# Substitutions in a minibinder against an archaeal eL8-family protein

The target was a ribosomal protein eL8/eL30/eS12/Gadd45 domain-containing protein from unclassified Candidatus Altiarchaeales.

Target sequence: MKKLTKNLDIMLKTGEALMGSNSVMKRLLTGKAKLVLFTENCPDDIKERVVYYSRLAKTPCHEIKASSLELGSMCKTQYPVSVMAIINQGDSEITELFK

Starting minibinder, 94 residues: SRERRARRRALRELRRFKRFAKDNYPDQVDSDTLMIFDWADDKLLSDDSDFIDAFLDYLRRNPFDGDDDVDREHRRMLRRLKRLLRRLKRLANQ

Predicted complex (target, then binder):
């Protein structure tokens, strides 16, 4: 968790991400994401679609041990985030955390 | 009080905004989107006003996309919701 929070901070400062199921799924239709993360409380219908589109886009997709409120806090959004896509990891090592 | 009335108006308009979105953008109002609307509703019910900037930022970053006529009506509702939330924020900060 501490490593994930640090890498999210670096990625958001030096890279690019999308947050929210609609934004993430739109991007997966183009195949332009490095990594997709979803939370343990991500609704099942969202999880199923995200996994499906990530597979079609050949984008790595992983569940994290965090609630949507915790992920939102890590990303400093104040609102809950259940799904996010890393578009550009920047100076972070975030993709290395999910090998 | 003025704040209490502004809060009730904002809550009513949020619920109208949510209902319109569910009716007119059913494929975009998924469980994730509902979680955000329910979060904002809960904040208004619990006299919290600190969420307003974050919620407005969410709406800006996650617009609904549909027919021109539907989008025009929804933008009008969004402008009203923004006005009510911003008034609530001002009153809560006095």
């Amino acid at each position: 968790m501490k490593k994930l929070t640090k890498n999210l901070d670096i990625m958001l400062k030096t890279g690019e991400a999308l947050m929210g199921s609609n934004s993430v799924m739109k991007r997966l239709l183009t195949g332009k994401a490095k990594l997709v993360l979803f939370t343990e409380n991500c609704p099942d219908d969202i999880k199923e679609r995200v996994v499906y589109y990530s597979r079609l886009a050949k984008t790595p997709c992983h569940e994290i041990k965090a609630s949507s409120l915790e992920l939102g806090s890590m990303c400093k959004t104040q609102y809950p985030v259940s799904v996010m896509a890393i578009i550009n990891q920047g100076d972070s090592e975030i993709t290395e955390l999910f090998k | 009080s003025r704040e209490r009335r502004a809060r009730r108006r904002a809550l009513r308009e949020l619920r109208r905004f949510k209902r319109f979105a569910k009716d007119n953008y059913p494929d975009q109002v998924d469980s994730d989107t509902l979680m955000i609307f329910d979060w904002a509703d809960d904040k208004l019910l619990s006299d919290d006003s600190d969420f307003i900037d974050a919620f407005l930022d969410y709406l800006r970053r996650n617009p609904f996309d549909g027919d021109d006529d539907v989008d025009r009506e929804h933008r009008r509702m969004l402008r009203r919701l923004k006005r009510l939330l911003r008034r609530l924020k001002r009153l809560a900060n006095q």

Every structure here was predicted, and every binding outcome was inferred from those predictions rather than measured.

## Step 1: p.Ala54Asn

Ala54, in the binder's third helix, rested against target Gln78. The predicted effect of p.Ala54Asn on binding, judged against the starting design, was neutral. The asparagine kept that contact, reached target Thr77 and hydrogen-bonded to its backbone. Contacts lost at binder Ser31 and Met35 may have offset the gain, and the starting design remained the current lead.

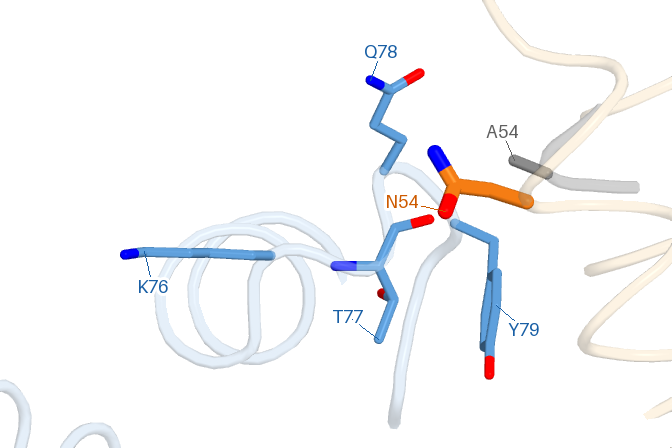
The p.Ala54Asn site, with the old side chain in gray, the new one in orange, and target Lys76, Thr77, Gln78 and Tyr79 in blue. In every panel, a dashed line is a polar contact in that particular model; the text counts only contacts that most of the models share.

## Step 2: p.Asp50Glu

Asp50, in a binder loop, only grazed target Gln78. In the model, the p.Asp50Glu variant engaged the target about as strongly as the current lead did. Glutamate kept the charge, and its extra length brought no firmer contact.

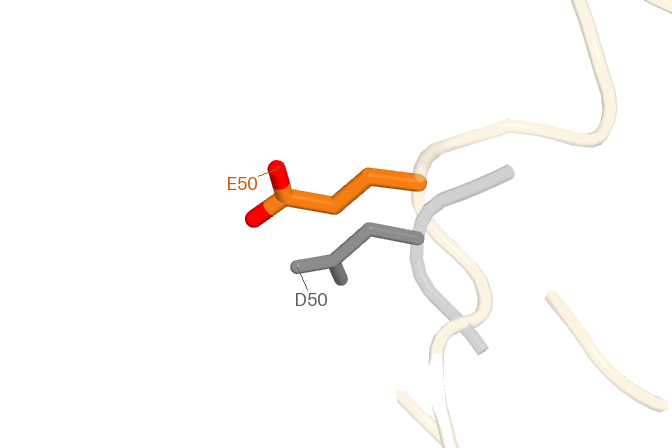
The p.Asp50Glu site, with no target residue near enough to draw.

## Step 3: p.Leu45Asn

Leu45, in the binder's second helix, had no consistent partner on the target. The p.Leu45Asn variant showed essentially unchanged predicted binding. Asparagine found no partner either, which probably explains why the added polarity mattered so little.

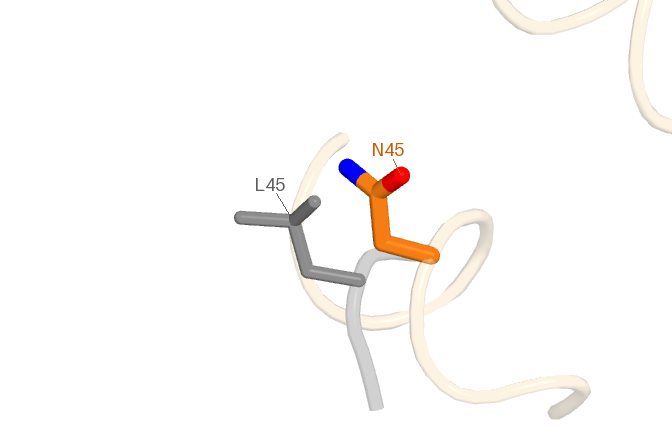
The p.Leu45Asn site, with no target residue in drawing range.

## Step 4: p.Asp30Leu/p.Asn62Gln

Both substitutions fell in binder loops. Asp30 hydrogen-bonded to target Ser21, lay against Ile46 and formed a salt bridge with Arg49, while binder Asn62 hydrogen-bonded to target Ser23. By the model's reckoning, the variant was a far weaker binder than the current lead. It could not be placed reliably on the target. Leucine cannot supply a carboxylate's polar interactions, a plausible cause, though the change at 62 may have contributed.

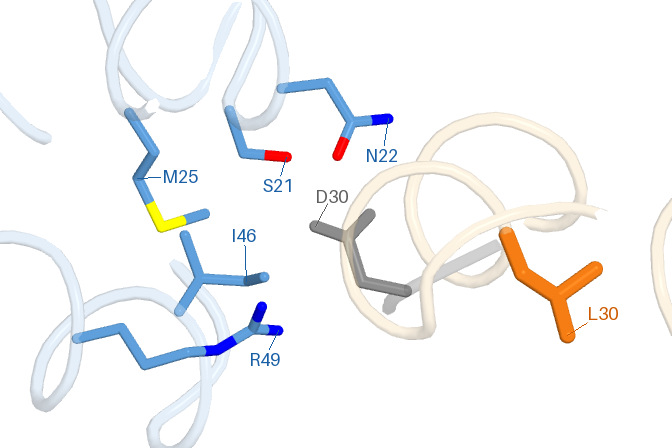
The p.Asp30Leu substitution, overlaid on the earlier design's pose, with target Ser21, Asn22, Ile46 and Arg49.

## Step 5: p.Ser31Tyr

Ser31, at the start of the binder's second helix, touched target Pro43 and hydrogen-bonded to Asp45. The computed effect of p.Ser31Tyr on binding was neutral. The ring lay against target Pro43, Ile46 and Ser82, but the bond to Asp45 disappeared and neighboring hydrogen bonds rearranged. New packing seems to have roughly balanced those disturbances.

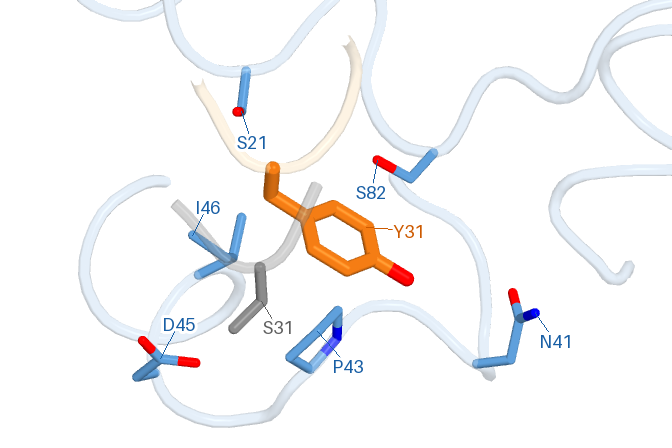
The p.Ser31Tyr substitution among target Pro43, Asp45, Ile46 and Ser82.

## Step 6: p.Asp27His

Binder loop residue Asp27 made only glancing contact with target Arg49. The p.Asp27His variant was predicted to engage the target about as strongly as the current lead did. Histidine made no lasting contact, suggesting that this peripheral charge had contributed little.

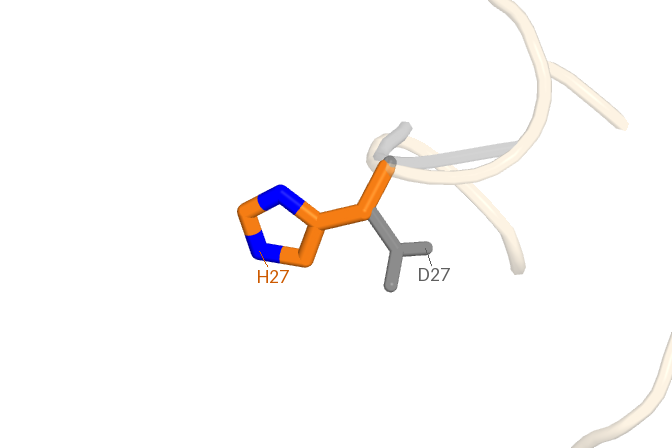
The p.Asp27His site, with no target residue close enough to show.

## Step 7: p.Trp39Tyr/p.Asn62His

Trp39, in the binder's second helix, lay across target Gln78, Tyr79 and Pro80, and binder Asn62 bonded to target Ser23. The double variant showed poorer predicted binding. No dependable binding arrangement emerged. Tyrosine may cover that target loop less well than the larger indole, but the two substitutions were not separated.

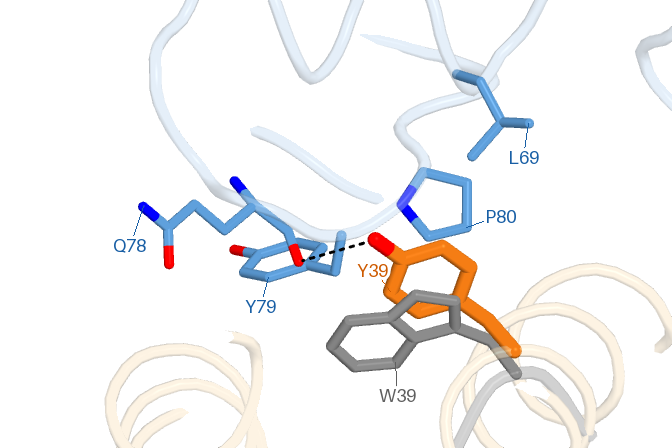
The p.Trp39Tyr substitution beside target Leu69, Gln78, Tyr79 and Pro80.

## Step 8: p.Asp32Met

Asp32, in the binder's second helix, hydrogen-bonded to the target at Ser82 and at both the backbone and side chain of Ser21, and also touched Ile46. By the model's reckoning, the p.Asp32Met variant was a weaker binder than the current lead. Its position on the target was uncertain. Methionine probably left those polar groups without a good partner.

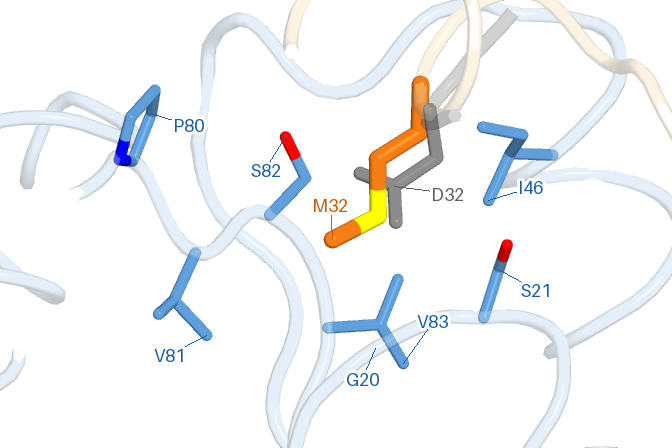
The p.Asp32Met substitution among target Gly20, Ser21, Ile46 and Ser82.

## Step 9: p.Asp30Arg/p.Ala54Leu

Binder Asp30 paired with target Arg49 and contacted Ser21 and Ile46, while binder Ala54 touched target Gln78. The predicted effect of p.Asp30Arg/p.Ala54Leu, judged against the current lead, was a reduction in binding. The complex was too uncertain to read contacts from. Repulsion between the new arginine and target Arg49 is a reasonable explanation, although leucine at 54 was never tested alone.

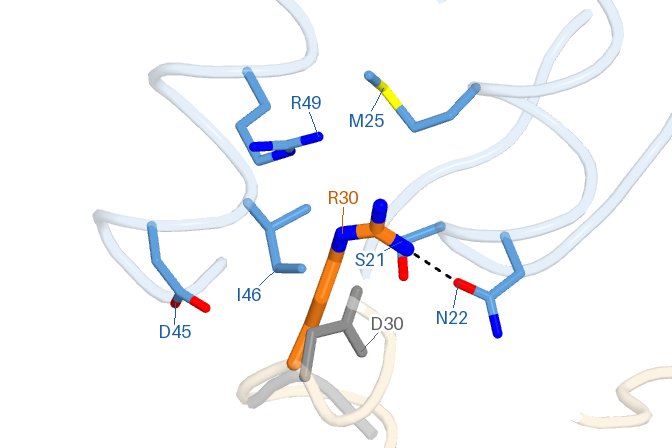
The p.Asp30Arg substitution near target Ser21, Asp45, Ile46 and Arg49.

## Step 10: p.Asp32Phe

Binder Asp32, the hydrogen-bond partner of target Ser21 and Ser82, next became phenylalanine. In the model, this variant engaged the target far less strongly than the current lead did. It had no reliable placement. Taken with methionine, the result suggested that this serine-lined site suits a compact hydrogen-bond acceptor and accommodates nonpolar bulk poorly.

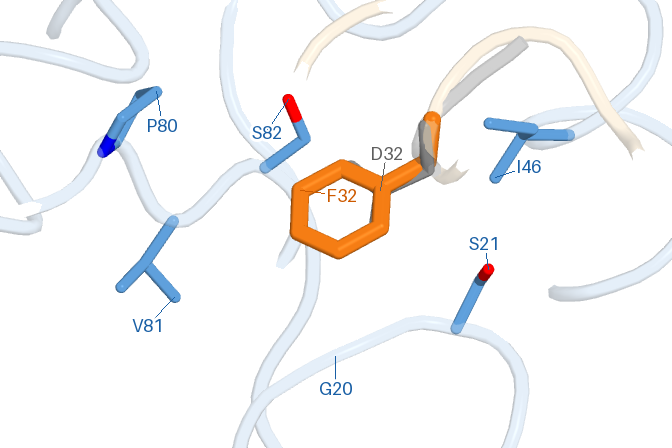
The p.Asp32Phe substitution among target Ser21, Ile46, Pro80 and Ser82.

## Step 11: p.Lys22Arg

Lys22, in the binder's first helix, made no regular contact with the target. The p.Lys22Arg variant showed much the same predicted binding. Arginine also stayed out of the interface, and binder Asp32 lost a hydrogen bond to target Ser21 without evident cost.

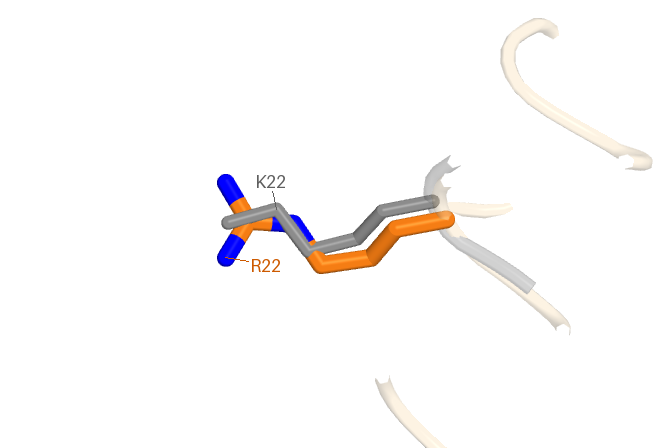
The p.Lys22Arg site, with no target residue near enough to appear.

## Step 12: p.Ile36Val

Ile36, in the binder's second helix, sat against target Tyr79 and Pro80. By the model's reckoning, the p.Ile36Val variant was a far stronger binder, and it replaced the starting design as the current lead.

Valine kept the same partners, while binder Met35 lost contact with target Ser68 and binder Asn62 lost its bond to target Ser23. These contacts do not explain so large a gain. Possibly a side chain shorter by one carbon let the helix seat more comfortably against the target's rings.

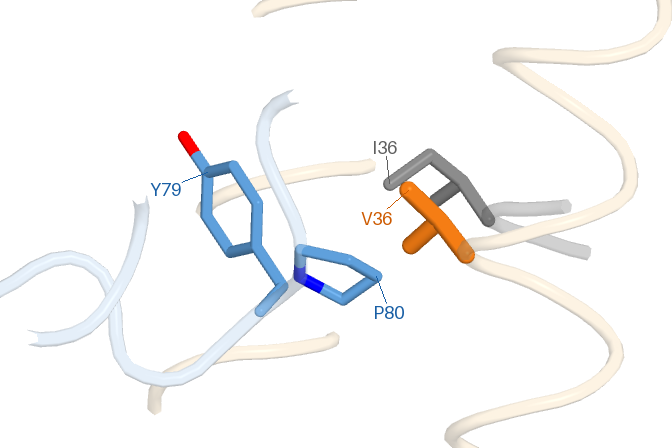
The p.Ile36Val substitution against target Tyr79 and Pro80.

## Step 13: p.Met35Gln

In the new lead, Met35 of the second helix touched target Pro43 and Pro80. The computed effect of p.Met35Gln was a reduction in binding. Glutamine hydrogen-bonded to target Ser68 but left Pro43, and binder Val36 lost its contact with target Pro80. The prolines apparently favor a nonpolar neighbor, and even the return of binder Asn62's bond to target Ser23 did not compensate.

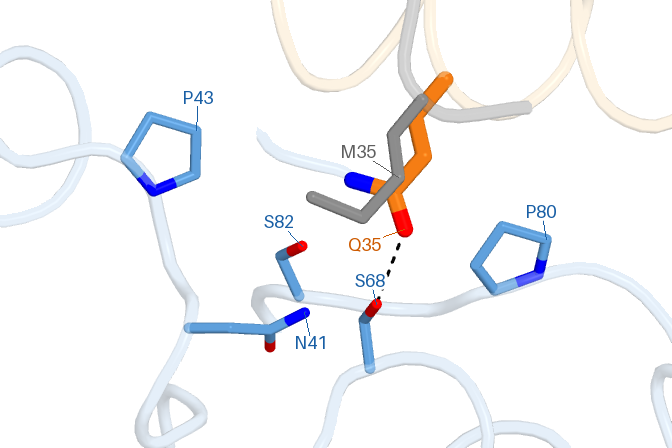
The p.Met35Gln substitution among target Pro43, Ser68 and Pro80.

## Step 14: p.Thr33Val/p.Ala54Asn

Thr33, in the binder's second helix, by now only brushed target Asn22, and binder Ala54 still touched target Gln78. The double variant was predicted to engage the target more strongly than the current lead did, and both substitutions were carried forward.

Val33 remained marginal to the interface, while Asn54 contacted target Thr77 and Gln78 and again bonded to the Thr77 backbone. Because p.Ala54Asn had been neutral in the starting design, the gain could reflect Val33, the pair together, or a better setting for asparagine once Val36 was present.

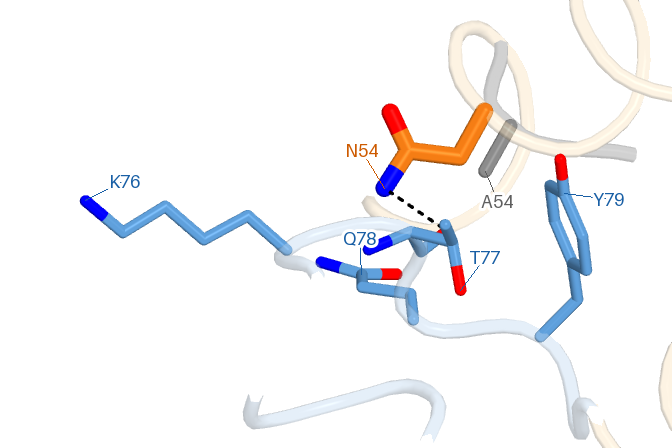
The p.Ala54Asn substitution beside target Lys76, Thr77, Gln78 and Tyr79.

## Step 15: p.Gln28Asp/p.Val36Phe

Binder loop residue Gln28 hydrogen-bonded through its backbone to target Asn22, and binder Val36 lay against target Tyr79 and Pro80. The double variant showed far poorer predicted binding. The model found no convincing complex. Crowding by phenylalanine would fit the preference for valine over isoleucine, but the new charge at 28 could also have mattered.

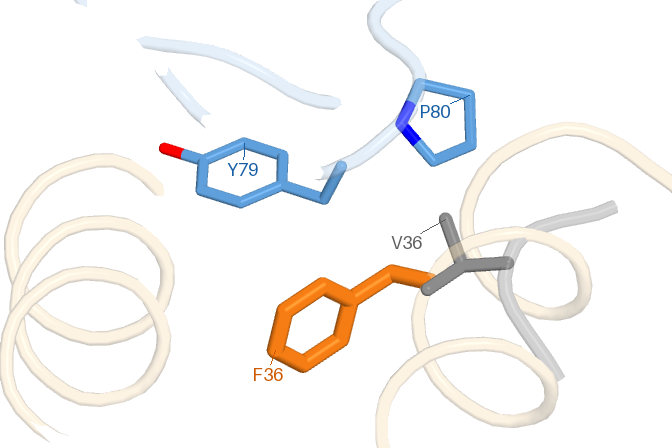
The p.Val36Phe substitution beside target Tyr79 and Pro80.

## Step 16: p.Tyr58Leu

Tyr58, in the binder's third helix, leaned on target Tyr79. By the model's reckoning, the p.Tyr58Leu variant was a much weaker binder than the current lead. Its placement was unresolved. Since leucine is also hydrophobic, the position probably depends on the reach or flat face of the aromatic ring.

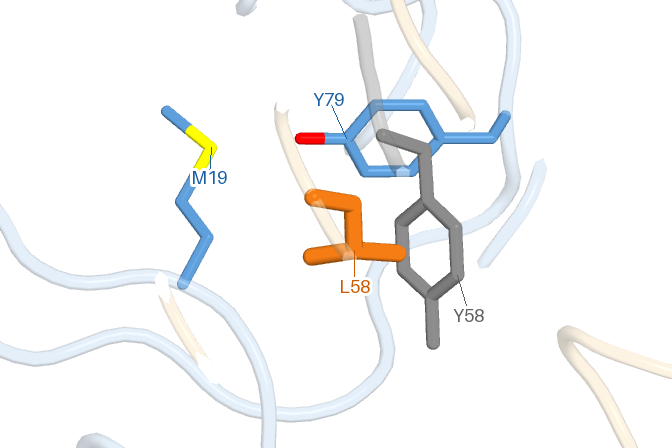
The p.Tyr58Leu substitution near target Met19 and Tyr79.

## Step 17: p.Ser31Thr

In the current lead, Ser31 rested on target Pro43. The predicted effect of p.Ser31Thr was a reduction in binding. Threonine kept that contact, and binder Asn62 regained its bond to target Ser23, so the contacts offer no explanation. Tyrosine had been tolerated in the starting design, which points less to size than to branching next to the backbone, often awkward in a helix.

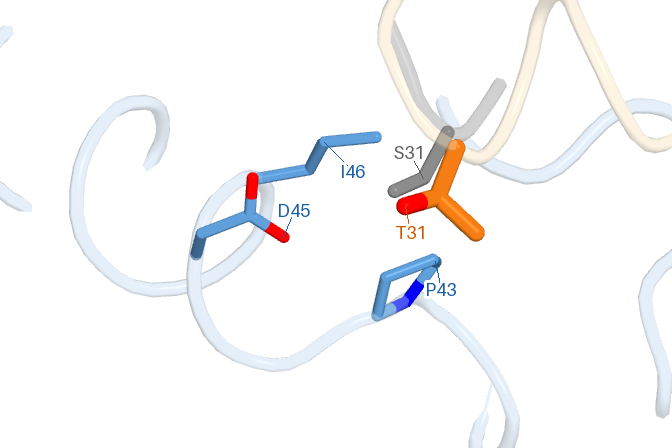
The p.Ser31Thr substitution beside target Pro43, Asp45 and Ile46.

## Step 18: p.Val33Leu/p.Trp39Tyr

Binder Val33 scarcely reached target Asn22, whereas binder Trp39 covered target Gln78, Tyr79 and Pro80 and now hydrogen-bonded to the Gln78 backbone. In the model, the variant engaged the target far less strongly than the current lead did. No trustworthy arrangement was found. Both variants carrying Tyr39 had now lost ground, which cast suspicion on removal of the indole, though neither isolated it.

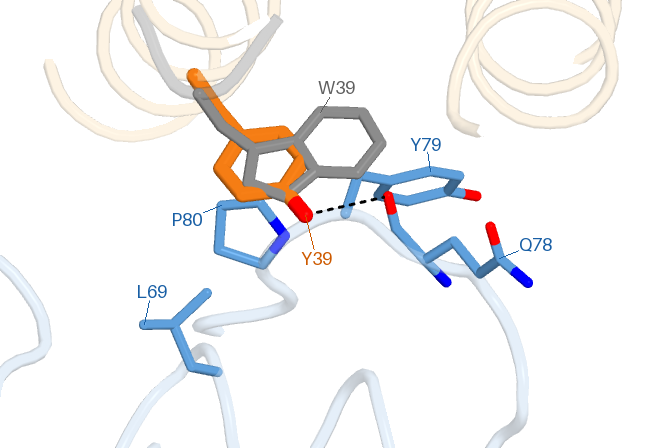
The p.Trp39Tyr substitution with target Leu69, Gln78, Tyr79 and Pro80.

## Step 19: p.Ser31Gly

This substitution removed the side chain of binder Ser31, which lay against target Pro43. The p.Ser31Gly variant showed better predicted binding and became the current lead. Glycine only skimmed target Pro43 and Ile46, so added contact does not account for the gain. Its backbone freedom may have eased the entry into the helix between binder Asp30 and Asp32. That would fit the cost of the more restrictive threonine and the neutrality of tyrosine.

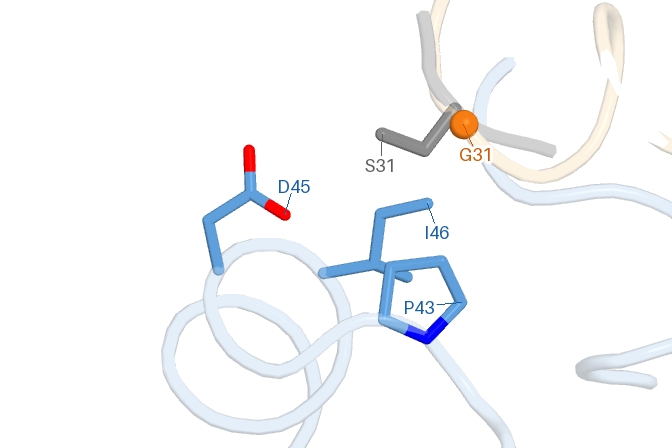
The p.Ser31Gly substitution near target Pro43, Asp45 and Ile46.

## The resulting design: p.Ser31Gly/p.Thr33Val/p.Ile36Val/p.Ala54Asn

The best design combined the substitutions from steps 12, 14 and 19. It was predicted to bind far better than the starting design, and its interface was modelled with confidence.

Final sequence: SRERRARRRALRELRRFKRFAKDNYPDQVDGDVLMVFDWADDKLLSDDSDFIDNFLDYLRRNPFDGDDDVDREHRRMLRRLKRLLRRLKRLANQ

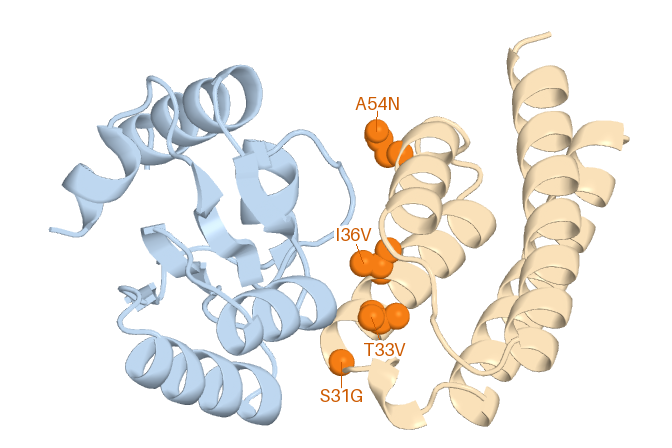
The whole final complex, with the target in pale blue, the binder in pale orange and the side chains that differ from the start as orange spheres.

## What this target wants from a binder

On the polar side of the site, the predictions favored short acidic side chains at binder positions 30 and 32. Both aspartates hydrogen-bonded to target Ser21 and lay against Ile46, and Asp30 also paired with target Arg49. Glycine did best between them, and the backbone of binder Gln28 bonded to target Asn22 nearby.

Around the target loop from Thr77 to Pro80, the predictions favored closely fitted packing. The binder supplied a small nonpolar valine at 36, a broad tryptophan at 39, an aromatic tyrosine at 58 and a flexible methionine at 35 that also reached target Pro43. Binder Val33 and Asn54 helped as a pair, while the substitutions tried at 22, 27, 45 and 50 made little difference.

The predictions argued against large nonpolar residues at binder position 32, threonine at 31, glutamine at 35 and leucine at 58. Replacing Asp30 or Trp39, or putting phenylalanine at 36, also looked unfavorable, though only double variants tested those changes. An added hydrogen bond was no guarantee of better predicted binding, and both single substitutions that improved it made a side chain smaller.